# A minibinder on the surface of a YhcH/YjgK/YiaL family protein

The surface covered by this 69-residue minibinder spanned a short helix, several strands and the adjoining loops of a YhcH/YjgK/YiaL family protein from Enterobacterales. All structures and binding effects described here were computed, and none was measured.

Target sequence: MIVDSLASIKHHPGLDAEFLTALEQVMALDLFDLAPGDYSLGAGKILVKMMDRQLTAPAVKPFEMHQRDIDIHIPLNGPETLGYVCGDGRMENITPYDKARDICFAQAQQGEAWLVLPPGGLVIFFPGEWHKPACYLDSTHFLRKAVIKIAAPDRY

Starting binder sequence: SIIELYKELFEVVPKAKAIDVFEKDGKIVANLPEPDEEVEKTFNENEDKIKEILEKYKKDIKEAEEASR

This is the structural model for those sequences.
């Protein structure tokens, strides 16, 4: 997991050049003004999902995991609370891994960590990382956000 | 439990990538936040069964909302 902002992510020392090139293409879209919908970039390797979400209570929602795609979550018009499960965390699966959908759902038994992202903040979840997006901390609101899916390089 | 709620929801809509469960106007509702024509059709065709599942787990959902505060 990497936590940063749209303003600073290009200077983050932990990212490789291929990933930063993909981010530059995404950042060329003015995300704060982009209409809801799906946008394909990078010859189909980058999917930008512009969406509106009614935020839910953390304990009502399951954790999710991907094995192929890198996920980037960017709240645009308000804060987003997101869950993460540490690598040594314990999970109880709700569904098996769905290869066609690249998704699996579970509840955490141990190892939860939580963050609150401001508008323009971002979090990167790599393949295998359990995460729970689109939650509220204090009270629910209608959140405009971007979710960016990037095909992971073979070495992930 | 919330685990059992989502097991039943994903049995009804097995290809869903997200199912948001929340309170609206005093009622528990479920929503598909990501557009997919096939998944949306399945959800709409099974709306009554989904409502039954939400009612079955209404106490669990409300307890989980309280625990999140």
């Amino acid at each position: 997991m990497i936590v940063d902002s749209l303003a600073s992510i290009k200077h983050h020392p932990g990212l490789d050049a291929e990933f930063l090139t993909a981010l530059e293409q995404v950042m060329a879209l003015d995300l704060f003004d982009l209409a809801p919908g799906d946008y394909s970039l990078g010859a189909g390797k980058i999917l930008v999902k512009m969406m509106d979400r009614q935020l839910t209570a953390p304990a009502v929602k399951p954790f999710e995991m991907h094995q192929r795609d890198i996920d980037i979550h960017i709240p645009l018009n308000g804060p987003e609370t997101l869950g993460y499960v540490c690598g040594d965390g314990r999970m109880e699966n709700i569904t098996p891994y769905d290869k066609a959908r690249d998704i699996c759902f579970a509840q955490a038994q141990q190892g939860e960590a939580w963050l609150v992202l401001p508008p323009g903040g971002l979090v990167i979840f790599f393949p295998g990382e359990w995460h729970k997006p689109a939650c509220y901390l204090d009270s629910t609101h209608f959140l405009r956000k971007a979710v960016i899916k990037i095909a992971a390089p073979d070495r992930y | 439990s919330i685990i059992e709620l989502y097991k039943e929801l994903f049995e009804v809509v097995p290809k869903a990538k997200a199912i948001d469960v929340f309170e609206k106007d005093g009622k528990i509702v479920a929503n598909l936040p990501e557009p997919d024509e096939e998944v949306e059709k399945t959800f709409n065709e099974n709306e009554d069964k989904i409502k039954e599942i939400l009612e079955k787990y209404k106490k669990d959902i409300k307890e989980a909302e309280e625990a999140s505060r």

Initially, the binder's first helix lay against target P62, I94, T95 and F105, and the following loop met target R101. Its first strand ran past target R53, T56 and K61, while its second helix covered target A57 through V60. Each variant was made by mutating the best binder so far, called the template, and was compared with it.

## 1. D20N and A64S

D20N with A64S was predicted to destabilize the complex severely. On the binder's first strand, D20 had formed salt bridges with target R53 and K61, while A64 in the second helix had rested on target A59 and V60. Asparagine removed the charge and serine added polarity at a nonpolar contact. Either could have been responsible, and no reliable pose emerged.

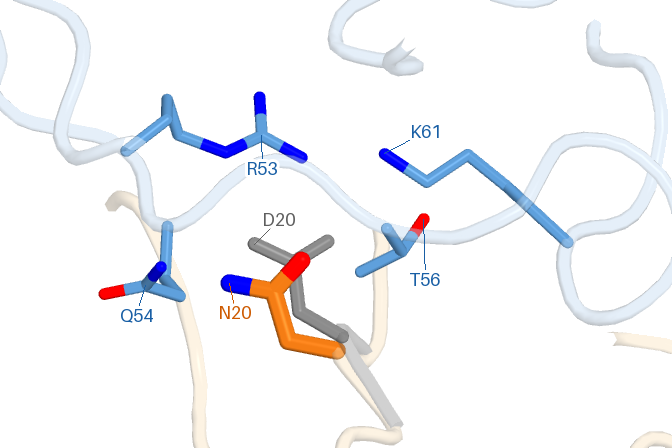
D20N, laid onto the template's pose near target R53, Q54, T56 and K61, with the old side chain gray, the new one orange and target residues blue. Here and below, any dashes link polar atoms that lie close in one sampled model; only those that persist from model to model count as bonds in the text.

## 2. F10Y

F10Y left predicted affinity essentially unchanged. Like phenylalanine, tyrosine in the binder's first helix packed against target T95 and F105, suggesting that the ring made the contact and the hydroxyl was tolerated. The starting design remained the template.

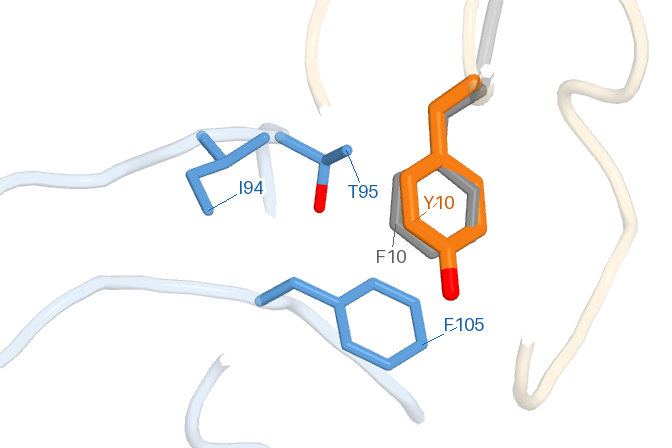
F10Y beside target I94, T95 and F105.

## 3. D20L and S68N

Combining D20L and S68N was predicted to weaken binding greatly. Leucine could not reproduce the aspartate's salt bridges. Near the end of the binder's second helix, S68 had hydrogen-bonded to the backbone of target A59 and touched A57 and P58, a niche that might not suit the larger asparagine. The variant could not be placed with confidence, and the two effects were not separable.

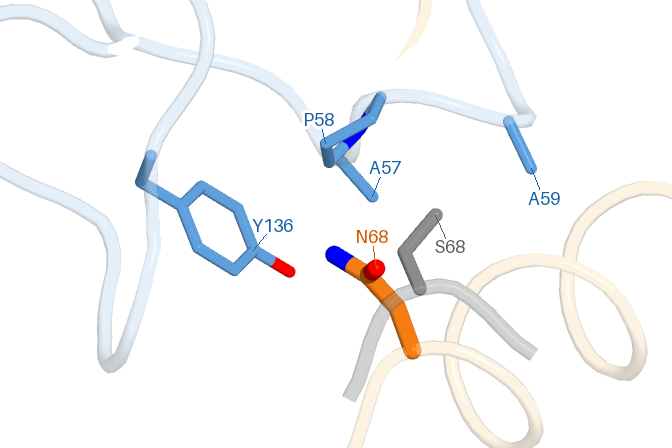
S68N, laid onto the template's pose near target A57, P58, A59 and Y136.

## 4. K15M and D20T

With K15M and D20T, predicted affinity fell sharply. Binder K15, in the loop after the first helix, had lain against target R101 and hydrogen-bonded to it through its backbone, which methionine could in principle also do. Threonine's lack of charge opposite target R53 and K61 seemed the likelier cause, though there was no dependable pose to inspect.

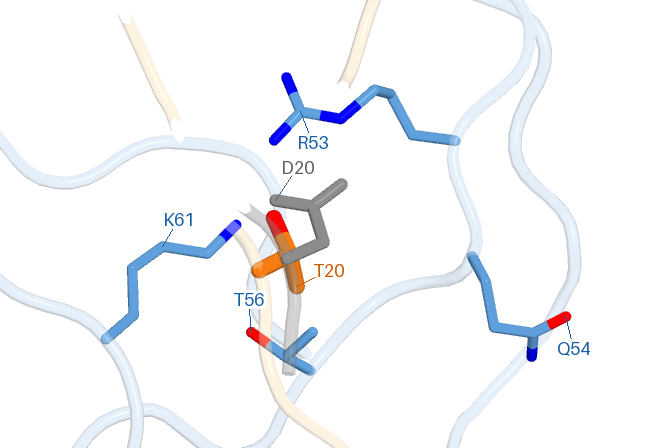
D20T, laid onto the template's pose near target R53, Q54, T56 and K61.

## 5. F10Y and A64W

The pairing of F10Y and A64W was expected to hurt considerably, and it yielded no convincing model of the complex. Since F10Y alone had been neutral, suspicion fell on A64W. Tryptophan probably needed more room than the binder's alanine had occupied against target A59 and V60.

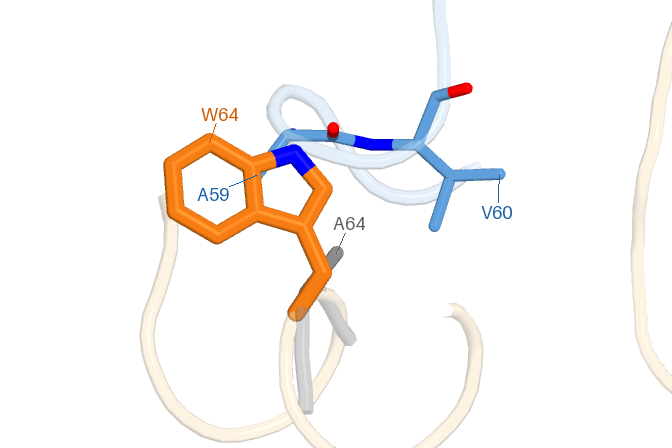
A64W, laid onto the template's pose near target A59 and V60.

## 6. I3F and P14N

I3F together with P14N was predicted to destabilize the complex markedly. Binder I3, early in the first helix, had packed against target E92 and Q107, whereas loop residue P14 had only grazed target D98. A bulky ring might have fitted poorly, or losing proline might have loosened the loop. The pose was too uncertain to decide.

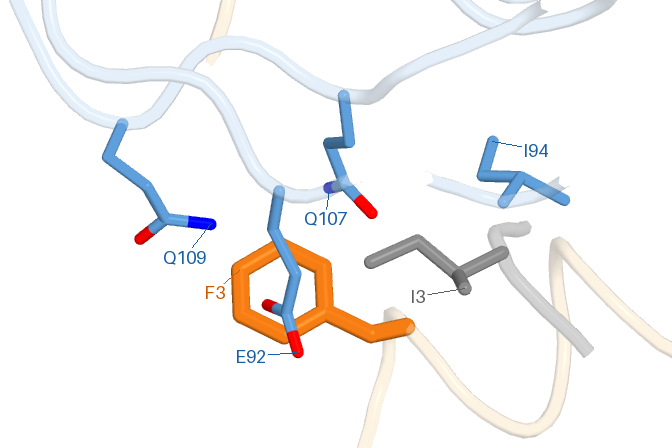
I3F near target E92, I94, Q107 and Q109.

## 7. A18S

A18S was predicted to strengthen binding. Alanine in the binder's loop had made only marginal contact with target R53 and F105, while serine packed against F105. A slightly fuller fit may have helped, although no hydrogen bond to the target appeared to explain the gain. This variant became the template.

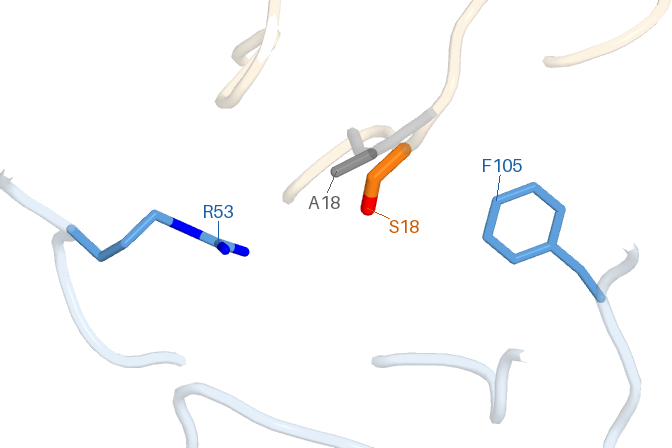
A18S beside target R53 and F105.

## 8. P14N and R69G

Predicted affinity fell with P14N and R69G, and neither was kept. Binder position 14 still only brushed target D98, and the terminal residue traded a faint contact with target Y136 for one with L137. These contacts did not explain the loss. Because P14N allowed a pose here, I3F became the likelier culprit in variant 6, although the templates differed.

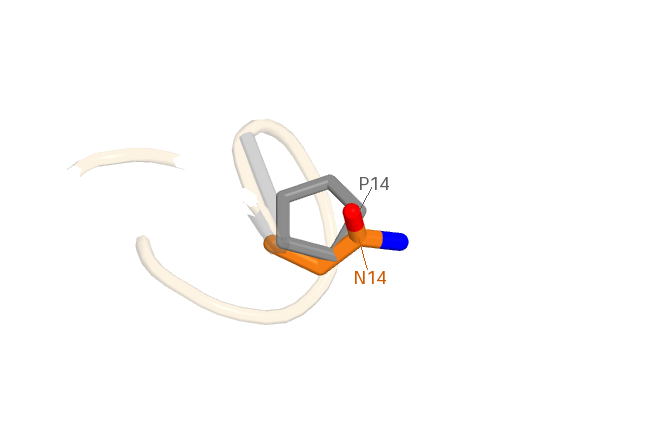
P14N, with no target residue close enough to be drawn.

## 9. Y6W and P35D

Y6W with P35D was predicted to stabilize the complex substantially. In the binder's first helix, tryptophan retained tyrosine's hydrogen bond to the backbone of target V60 and its packing against P62 and I94, and added packing against V60. The indole thus offered a broader nonpolar face while still supplying a donor. Binder loop position 35 had no persistent target contact before or after.

Elsewhere, binder S18 gained a hydrogen bond to target R53, and binder K17 gained one to the backbone of target R101, along with contact with I103. Tryptophan was the more obvious source of the gain, but neither mutation was tested alone. Both entered the template.

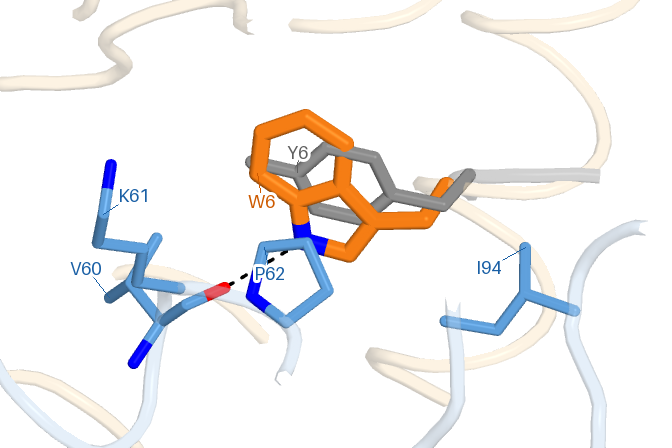
Y6W beside target V60, K61, P62 and I94.

## 10. W6F and E65L

W6F plus E65L was predicted to weaken binding. Phenylalanine still packed against target V60, P62 and I94, but had no donor for the V60 backbone. In the binder's second helix, leucine touched target V60 where glutamate had touched A57. The missing hydrogen bond was a plausible cause, though E65L could have contributed. The template stood.

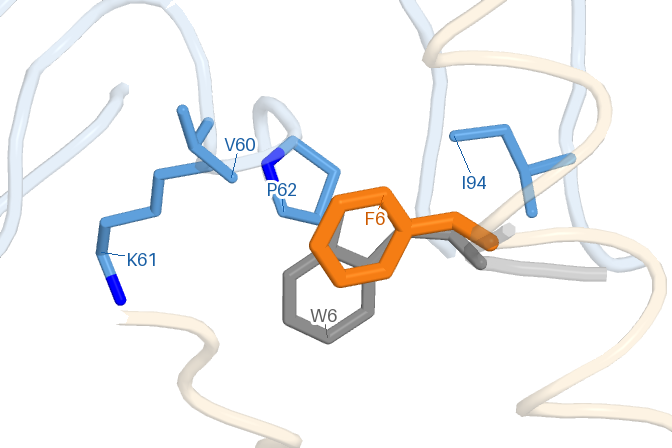
W6F beside target V60, K61, P62 and I94.

## 11. F10V and D20W

Introducing F10V and D20W made predicted affinity fall steeply, leaving no credible pose. Valine removed the binder's ring from target I94, T95 and F105, and tryptophan put neutral bulk where aspartate had paired with target R53 and K61. Like the earlier replacements of D20, this one came with a second mutation, so its share was uncertain.

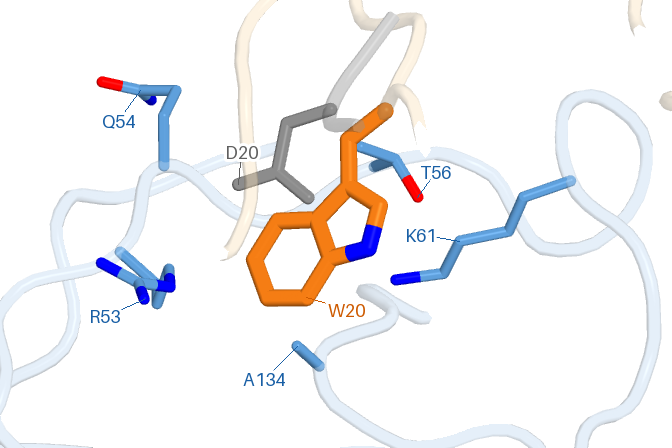
D20W near target R53, Q54, T56, K61 and A134.

## 12. K15H

K15H was expected neither to help nor to hurt appreciably. Histidine kept the packing against target R101, and gained a hydrogen bond to target D98 and a backbone one to R101. Meanwhile, binder K17 lost its bond to target R101 and contact with I103, and binder D20 lost its salt bridge to target K61. Gains and losses may have cancelled, and the template kept lysine.

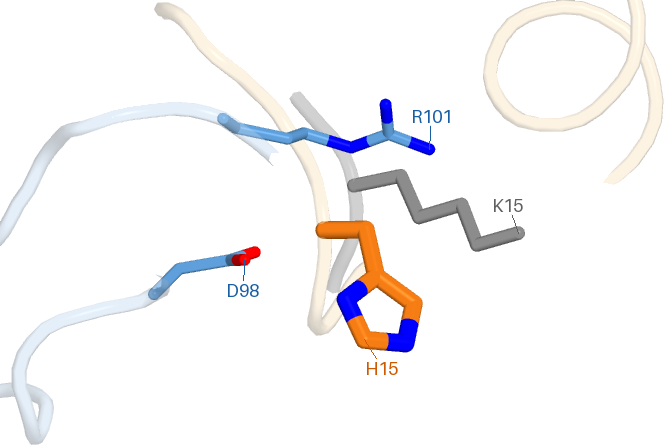
K15H beside target D98 and R101.

## 13. E65Y

E65Y was predicted to destabilize the complex and was dropped. Tyrosine reached target V60 and Y136 in addition to A57, but binder F22 lost contact with target T56, and binder K17 again lost its bond to target R101. The ring may have shifted the binder, so that extra local packing brought no net benefit.

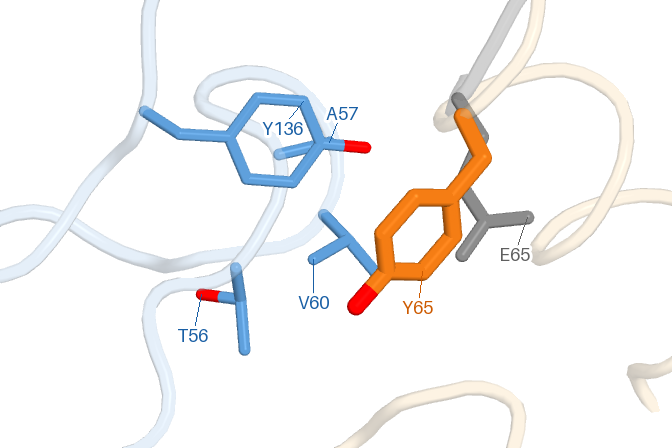
E65Y beside target T56, A57, V60 and Y136.

## 14. F10L and K15R

F10L with K15R was predicted to weaken binding greatly. Leucine kept only target F105 of the ring's three partners, and binder K7 lost contact with target I94. Arginine brought positive charge close to target R101, as did binder K17, although binder D35 gained a salt bridge to it. Reduced packing and repulsion could both have contributed.

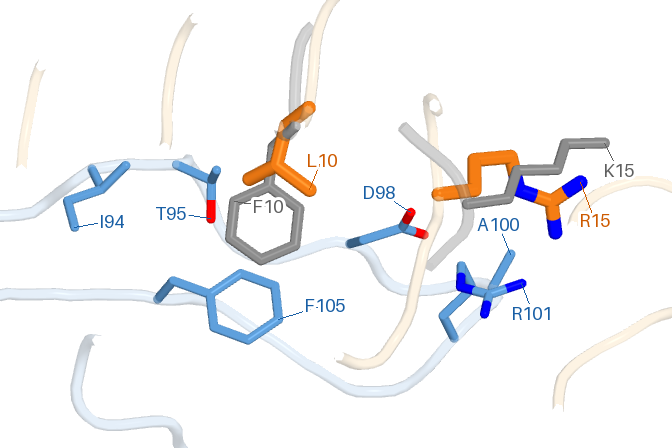
F10L and K15R near target I94, T95, D98, A100, R101 and F105.

## 15. F10I and K17V

F10I and K17V together were expected to hurt badly. Isoleucine held on to target T95 and F105 but lost I94. In the binder's loop, the short valine only skimmed target R101, I103 and F105, giving up lysine's packing and hydrogen bond. Every aliphatic replacement of F10 had accompanied a large predicted loss, consistent with a preference for a ring, though none was tested alone.

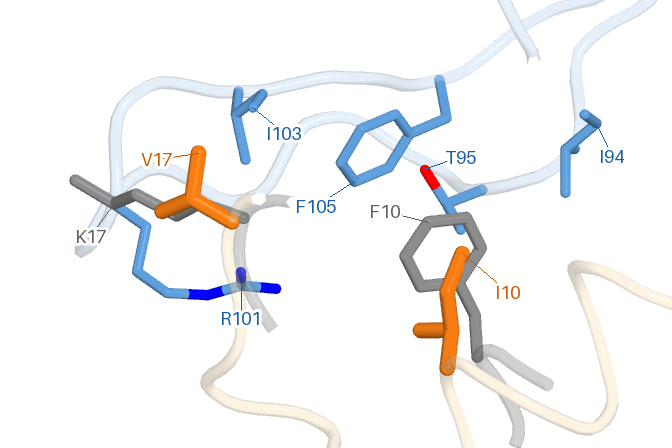
F10I and K17V near target I94, T95, R101, I103 and F105.

## 16. W6F and S18A

With W6F and S18A, predicted affinity fell drastically and no trustworthy pose remained. The mutations removed the binder groups that had hydrogen-bonded to the backbone of target V60 and to target R53. The loss exceeded that of variant 10, which also carried W6F, in keeping with the earlier predicted benefit of serine at binder position 18.

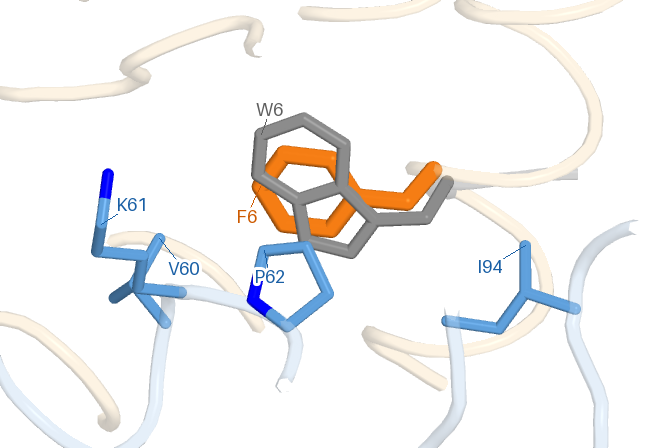
W6F, laid onto the template's pose near target V60, K61, P62 and I94.

## 17. A16G

A16G was predicted to weaken binding. Alanine had only grazed target F105, and glycine only grazed target R101 and I103. However, the flanking binder residues K15 and K17 both lost their contacts with target R101, suggesting that glycine's flexibility unsettled the loop. The mutation was not kept.

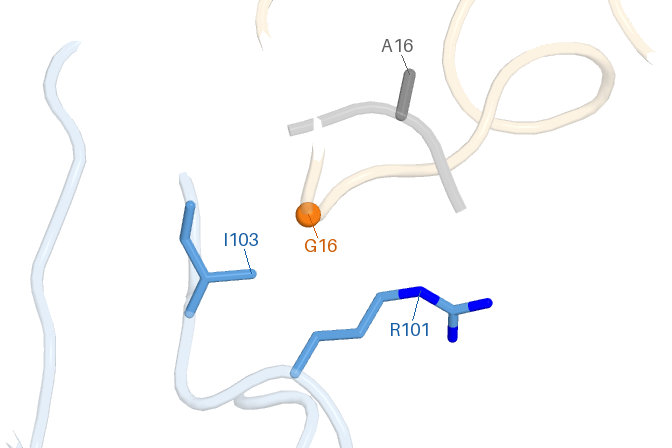
A16G near target R101 and I103, with the old binder laid onto the new pose.

## What the predictions favored

The best design was variant 9, carrying Y6W, A18S and P35D. It had a confidently modelled interface and was predicted to bind far more strongly than the starting design.

Final binder sequence: SIIELWKELFEVVPKAKSIDVFEKDGKIVANLPEDDEEVEKTFNENEDKIKEILEKYKKDIKEAEEASR

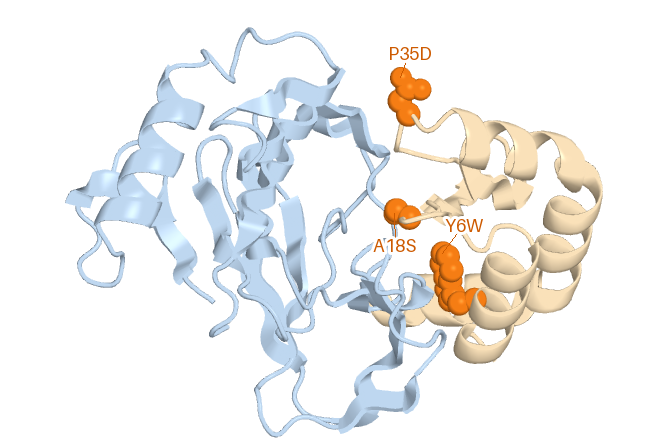
The final complex, with the target pale blue, the binder pale orange and the side chains that differ from the start shown as orange spheres.

The predictions favored two aromatic residues on the binder's first helix. Position 6 appeared to need a ring that also donated a hydrogen bond to the backbone of target V60, with tryptophan in the best design. Position 10 accepted phenylalanine or tyrosine against target T95 and F105. Opposite target R53 and K61, the predictions favored aspartate at binder position 20, with serine nearby at 18. The binder loop along target R101 fared well with lysine or histidine at 15, alanine at 16 and lysine at 17, while the small binder residues A64 and S68 suited the target's short helix.

The predictions disfavored glycine at binder position 16 and tyrosine at 65. On the less certain evidence of paired mutations, they also argued against removing the charge at 20, losing the donor at 6, placing aliphatic residues at 10, putting arginine at 15 or adding bulk at 3, 64 and 68.